The target is a TLDc domain-containing protein from the DPANN group.

Target sequence: MTLNFTETLPDALRSIRHTGEYYEFIVHEKEMPLQDPMLNMMITQYGNSKWNVVDLLNAQYSTVLPEKFDLYNWLHYNDNDEVAYFLNEVGSNTLTHSEFKAPHAFRIWLGTNGFIIGVQQNGKGFNAKEVDEKQIKSNEGAAFTFFRNCRSTIFFDNVQETRIVFMEYRFYNV

Starting binder sequence: MTLYEKFMEMAKDQMKRRGGKLDEDKAKEAFKENAKYFGLEDPDREVSDGPDDEIIRRKIDMLVMAVIFKLEA

The two are predicted to dock like this:
Amino acid sequence: MTLNFTETLPDALRSIRHTGEYYEFIVHEKEMPLQDPMLNMMITQYGNSKWNVVDLLNAQYSTVLPEKFDLYNWLHYNDNDEVAYFLNEVGSNTLTHSEFKAPHAFRIWLGTNGFIIGVQQNGKGFNAKEVDEKQIKSNEGAAFTFFRNCRSTIFFDNVQETRIVFMEYRFYNV
Amino acid sequence: MTLYEKFMEMAKDQMKRRGGKLDEDKAKEAFKENAKYFGLEDPDREVSDGPDDEIIRRKIDMLVMAVIFKLEA
Repeated sequence: MTLNFTETLPDALRSIRHTGEYYEFIVHEKEMPLQDPMLNMMITQYGNSKWNVVDLLNAQYSTVLPEKFDLYNWLHYNDNDEVAYFLNEVGSNTLTHSEFKAPHAFRIWLGTNGFIIGVQQNGKGFNAKEVDEKQIKSNEGAAFTFFRNCRSTIFFDNVQETRIVFMEYRFYNV
Repeated sequence: MTLYEKFMEMAKDQMKRRGGKLDEDKAKEAFKENAKYFGLEDPDREVSDGPDDEIIRRKIDMLVMAVIFKLEA
């Protein structure tokens, strides 16, 4: 259910009963060196996109979900918000660990039984299975620990050379 | 709570979630260097948890992430 190395986007789209509605929020930063103020400008663009995803999901699903998603509230009051955690931690890992400072994108697929969030980097990619195995052995890596323990399904565009990490959030697990 | 106090509270919480502890002196210096790029020029401004300050709190979150990345570099 949680971390899944075999799930594909077509399967996930069926699982959420995708309506055809798709949104992307592009971080428009080119590849940039890690220098102020260029890093600050890229983080601002990333942050605005992250908050646009939160606003979209809350607007679409306010009558379906018991609580609104809120990155600020998650940080201080509600550690159980998987969506806020995913957006914050996977996004920040992409900014920190991306080989290239290429544009980052948030991609959102809407469905009647849930939604999918994709966080994309444009770099070389990483082997998700190898990273997971290394982090189990070293007892490091908060993001993959979250992936193993969350209620939602976490999957990848290409496990051997991952450029997009997905969260499949379902309202109903039946 | 002031804008600076909110920044420090959020930065401490973010570092705790990453399994570390915030170096407060370094965070203070990084705040001074970077807050202007986020439009957070008044560290003594009061910032509430109410809806009127939601945009400011979002900007503080962005500044926290910028500072955390610099401290980790």

All structures and binding effects described here are computed, not measured.

The first variant, E9D+M10F+R58K+K70A, is predicted to be harmful relative to the starting design. Originally, binder E9 rests against target H76, M10 against target Y72, L75 and H76, and K70 against target L39. Binder R58 lies on target W51 and forms a salt bridge with D55. The variant cannot be placed reliably, so its contacts are unknown, and the starting design remains the current lead.

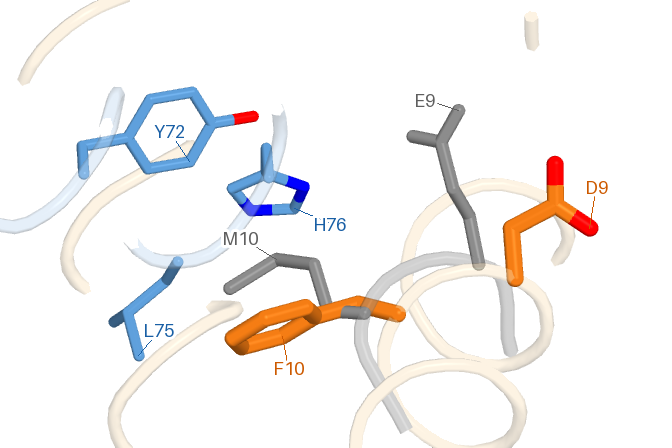
M10F and E9D near target Y72, L75 and H76, with old side chains gray, new ones orange and target residues blue. Throughout, dashed lines are the polar contacts of just the one model drawn; a bond that most other predictions lack is treated as absent in the text.

Q14E+F38Y+D53G is predicted to be beneficial and becomes the current lead. Binder F38 only grazes target T44, whereas Y38 hydrogen-bonds to target N40 and lies against N40 and I43. Binder E14 keeps a hydrogen bond to target N88 but loses the one to E89, and position 53 makes no lasting contact. The added tyrosine hydroxyl is a plausible source of the gain, although its effect is not isolated.

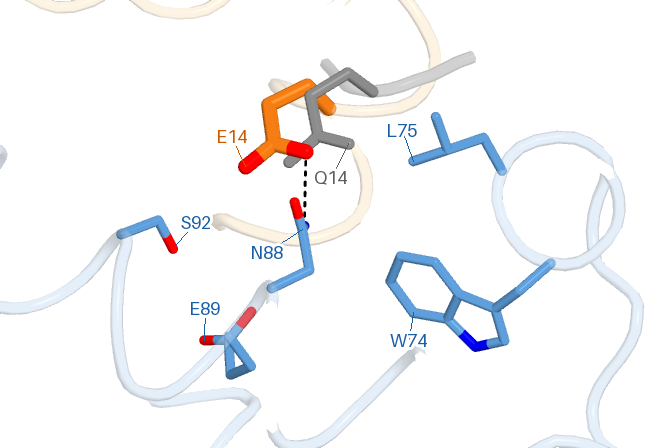
Q14E beside target N88, E89 and S92.

Y37N+R57M+R58V+D61V is predicted to be strongly deleterious, with no dependable binding mode. In the current lead, binder Y37 touches target N40 and binder R57 touches target Y72, while R58 and D61 form salt bridges with target D55 and K50, respectively. Valines can make neither bridge and may be too short to compensate through packing.

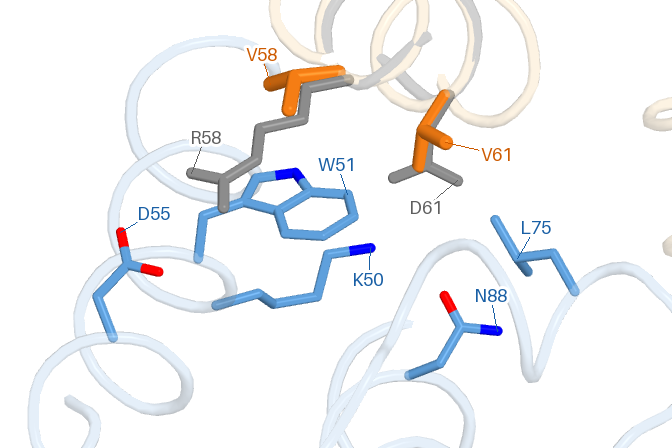
R58V and D61V, overlaid on the earlier design's pose, near target K50, W51 and D55.

The variant E14K+Y38F+F69K+K70I is predicted to be harmful. It removes the hydroxyl from binder Y38, a hydrogen-bond partner of target N40, and puts a charge where binder F69 meets target L39 and L95. Either change could be costly, but the new arrangement is too uncertain to tell.

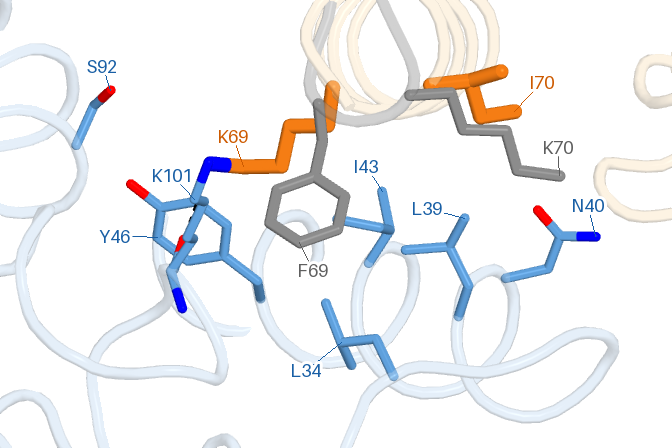
F69K and K70I with target L34, L39, N40 and I43.

For N34L+Y38F+M65V+F69K, the predicted effect is severely harmful. Binder N34 and Y38 both hydrogen-bond to target N40, which neither replacement side chain can do. Valine also shortens binder M65, which reaches target I43 and Y46. No clear complex emerges, so these losses are inferred from the old contacts.

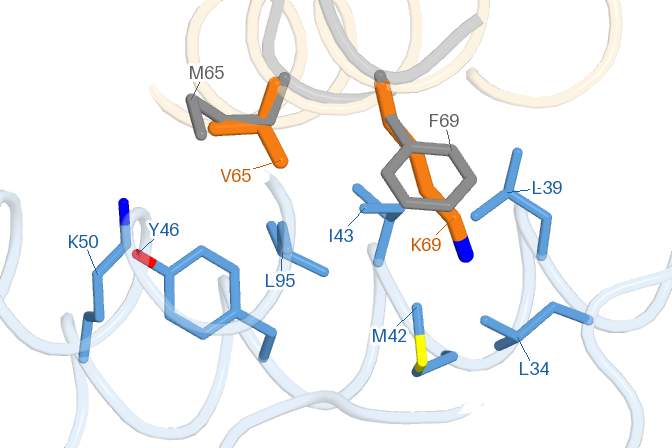
F69K and M65V, superimposed on the earlier pose, near target L39, I43, Y46 and L95.

Y37V+R58I+M62L is predicted to be highly deleterious and yields no trustworthy placement. Binder M62 lies against the target helix at T44, G47 and N48, where flexible methionine may fit better than branched leucine. Isoleucine at binder position 58 offers a nonpolar surface but cannot pair with target D55.

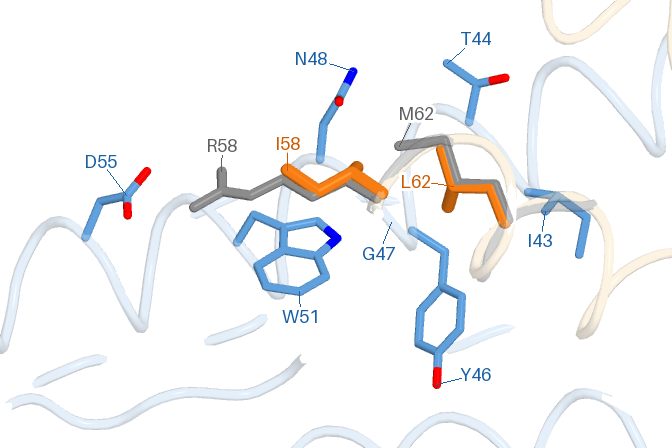
M62L and R58I, laid over the earlier pose, with target T44, G47, N48, W51 and D55.

R18F+R57N+D61E+F69K is predicted to be very harmful. It gives up binder R18, which hydrogen-bonds to target T96, and lengthens the acid that pairs with target K50. The new contacts are unresolved. Every variant containing F69K fares poorly, consistent with target L39 and L95 preferring a nonpolar neighbor, though other substitutions always accompany it.

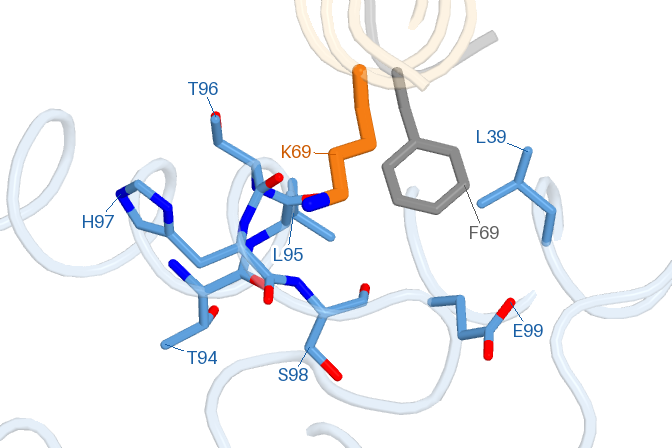
F69K, overlaid on the earlier pose, near target L39, L95 and T96.

The combination K6R+R18E+F69L is predicted to be neutral and is not carried forward. Binder R6 preserves the hydrogen bond to target Y72. Binder E18 loses the bond to target T96 and merely brushes S92, while L69 contacts target I43 in place of L39 and L95. This suggests that the bond from position 18 is dispensable and that position 69 tolerates an aliphatic side chain.

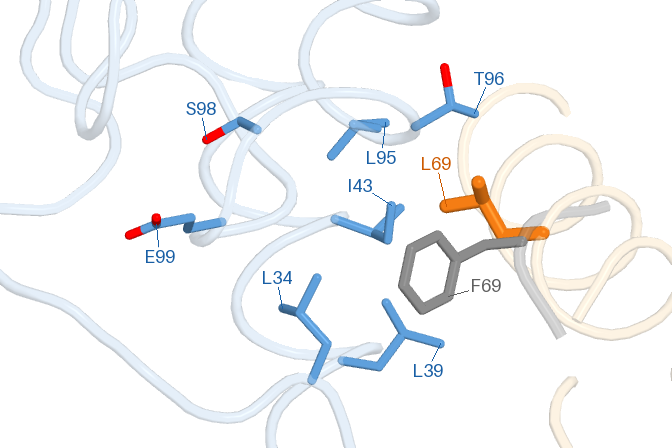
F69L among target L39, I43 and L95.

M10Y+D13Y+E14H+R58M is predicted to be strongly deleterious, and its position on the target is undetermined. Bulky rings replace binder M10, which touches target Y72, and D13, which skims target L75. The hydrogen bond from binder E14 to target N88 is also at risk. Methionine at position 58 might still cover target W51, but lacks the charge to engage D55.

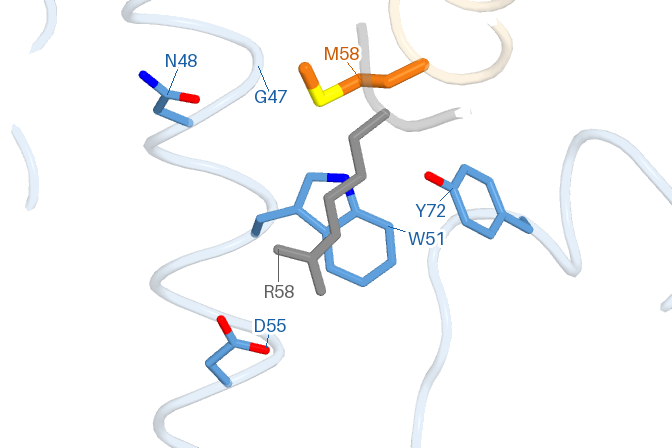
R58M beside target W51, D55 and Y72.

With E9H+R18S+M62Y+A66F, the predicted effect is harmful. Binder M62 and A66 already sit against the target helix, around G47 and I43, respectively. Aromatic rings could crowd this close approach, although there is no reliable structure to confirm a clash.

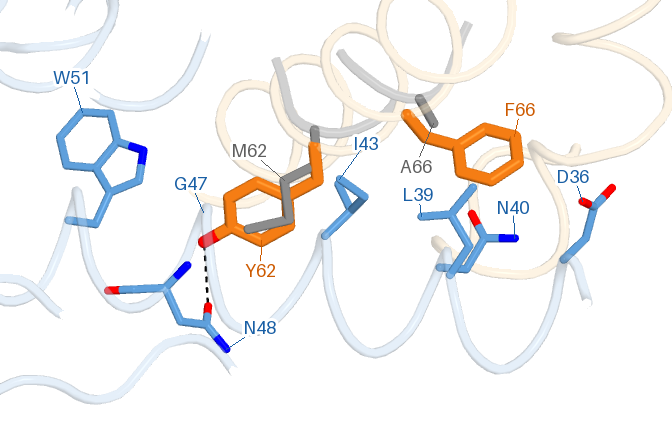
M62Y and A66F with target I43, G47, N48 and W51.

E14Q+Y37K+R58K+F69M is predicted to be severely deleterious. Binder position 37 loses the ring that rests on target N40, and lysine at 58 keeps the charge but lacks arginine's flat guanidinium group, which may suit target W51 and D55. With the new geometry unsettled, the contacts do not fully explain so large a loss.

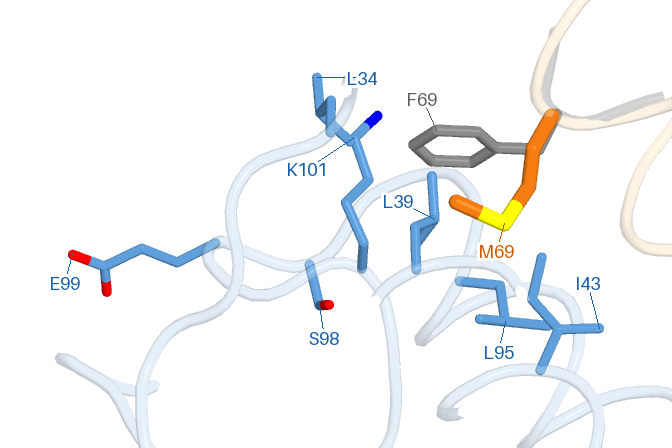
F69M near target L34, L39, I43 and L95.

The variant R17K+R58T+D61G+F69H is predicted to be very harmful and finds no convincing orientation. It replaces binder R17, which leans on target W74, and removes the salt bridges to target D55 and K50. Glycine may also destabilize the binder's third helix.

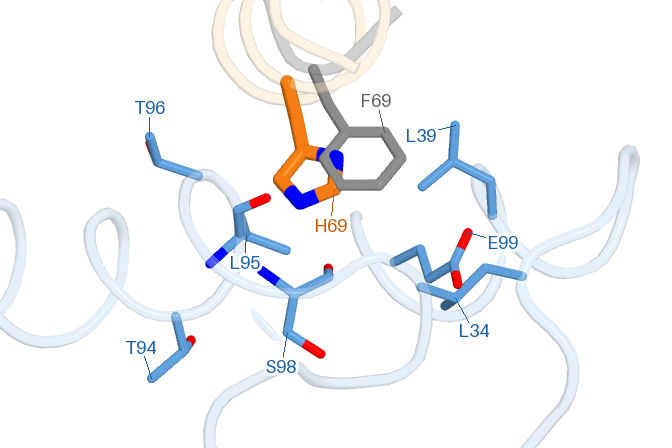
F69H, superimposed on the earlier pose, with target L34, L39 and L95.

K28R+Y38F+D61Q+F69Y is predicted to be deleterious. Binder K28 has no persistent target contact. The other substitutions remove the hydroxyl near target N40, neutralize the partner of target K50 and add a hydroxyl beside target L39 and L95. Each could contribute, but the variant's own contacts cannot be assigned.

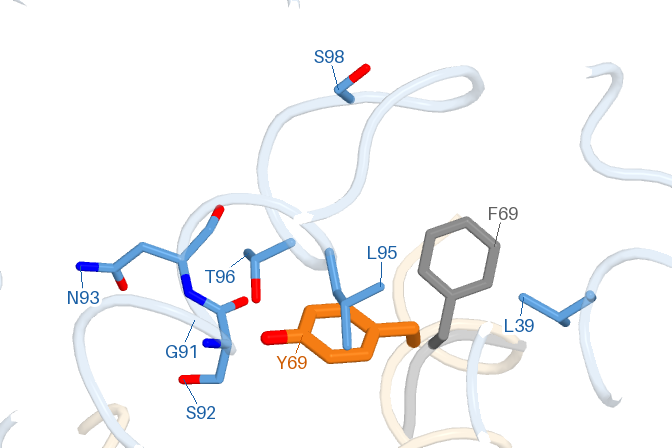
F69Y, laid over the earlier pose, near target L39, S92 and L95.

K6Y+G50S+D61W+F69I is predicted to be strongly beneficial and becomes the current lead. Binder position 61 trades its salt bridge with target K50 for packing against W51, L71, Y72, W74 and L75, a hydrophobic cluster well suited to an indole ring. Binder I69 retains contact with target L39 and L95 and adds I43 and F100. Binder Y6 loses the hydrogen bond to target Y72, and neither it nor loop residue S50 steadily touches the target. Nearby, binder R17 gains a hydrogen bond to the backbone of target W74. The added nonpolar packing probably drives the improvement, but the contributions cannot be separated.

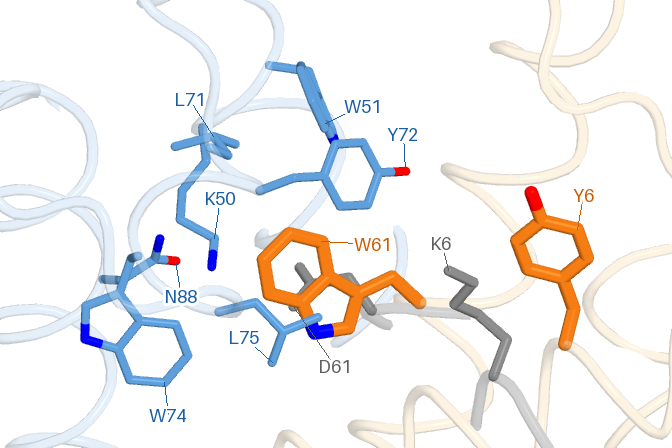
D61W and K6Y with target K50, W51, L71, Y72, W74 and L75.

M15K+F31A+K36E+K70I is predicted to be helpful and is carried forward. Binder I70 stays against target L39 while giving up lysine's salt bridge with D36. The other substituted positions have no stable target contact before or after. Elsewhere, binder M10 now meets target L75, binder K16 meets target Y77, and binder R17 switches its salt bridge from target E89 to D79. The benefit may therefore come partly from an indirect adjustment of the first helix.

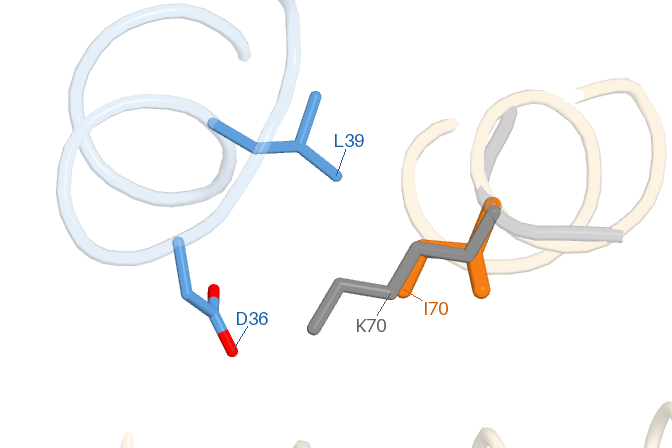
K70I beside target D36 and L39.

This last variant is the best overall and is predicted to be far better than the starting design. It carries K6Y+Q14E+M15K+F31A+K36E+F38Y+G50S+D53G+D61W+F69I+K70I.

Final binder sequence: MTLYEYFMEMAKDEKKRRGGKLDEDKAKEAAKENAEYYGLEDPDREVSDSPDGEIIRRKIWMLVMAVIIILEA

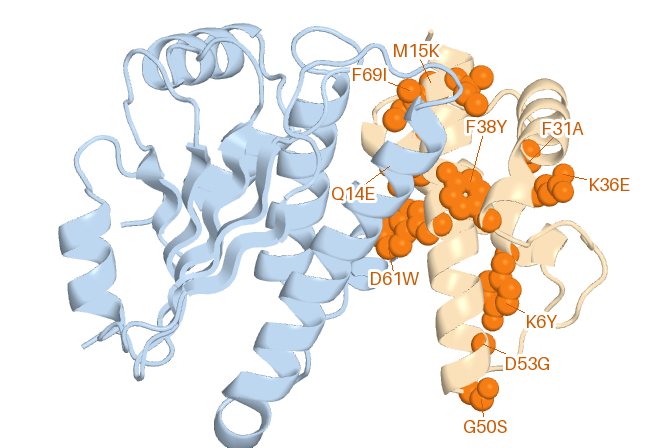
The final complex, with the target pale blue, the binder pale orange and side chains that differ from the start shown as orange spheres.

Against this target, the predictions favor hydrophobic anchors along the binder's third helix. Tryptophan at 61 fits the target cluster of W51, L71, Y72, W74 and L75, and isoleucine at 69 meets target L34, L39, I43 and F100. Methionines at 62 and 65 line the target helix around I43, and isoleucine at 70 covers target L39. Polar partners surround these anchors: binder R58 engages target W51 and D55, binder R17 engages target W74 and D79, and binder N34 and Y38 hydrogen-bond to target N40, with binder Y37 alongside.

The predictions disfavor variants that replace binder R58, Y37 or M62, remove the Y38 hydroxyl, enlarge A66 or put a charged or polar group at 69, although all these substitutions occur only in combinations. Not every salt bridge needs preserving: those from binder positions 61 and 70 are absent from the best design, where nonpolar side chains reach the target's hydrophobic surface.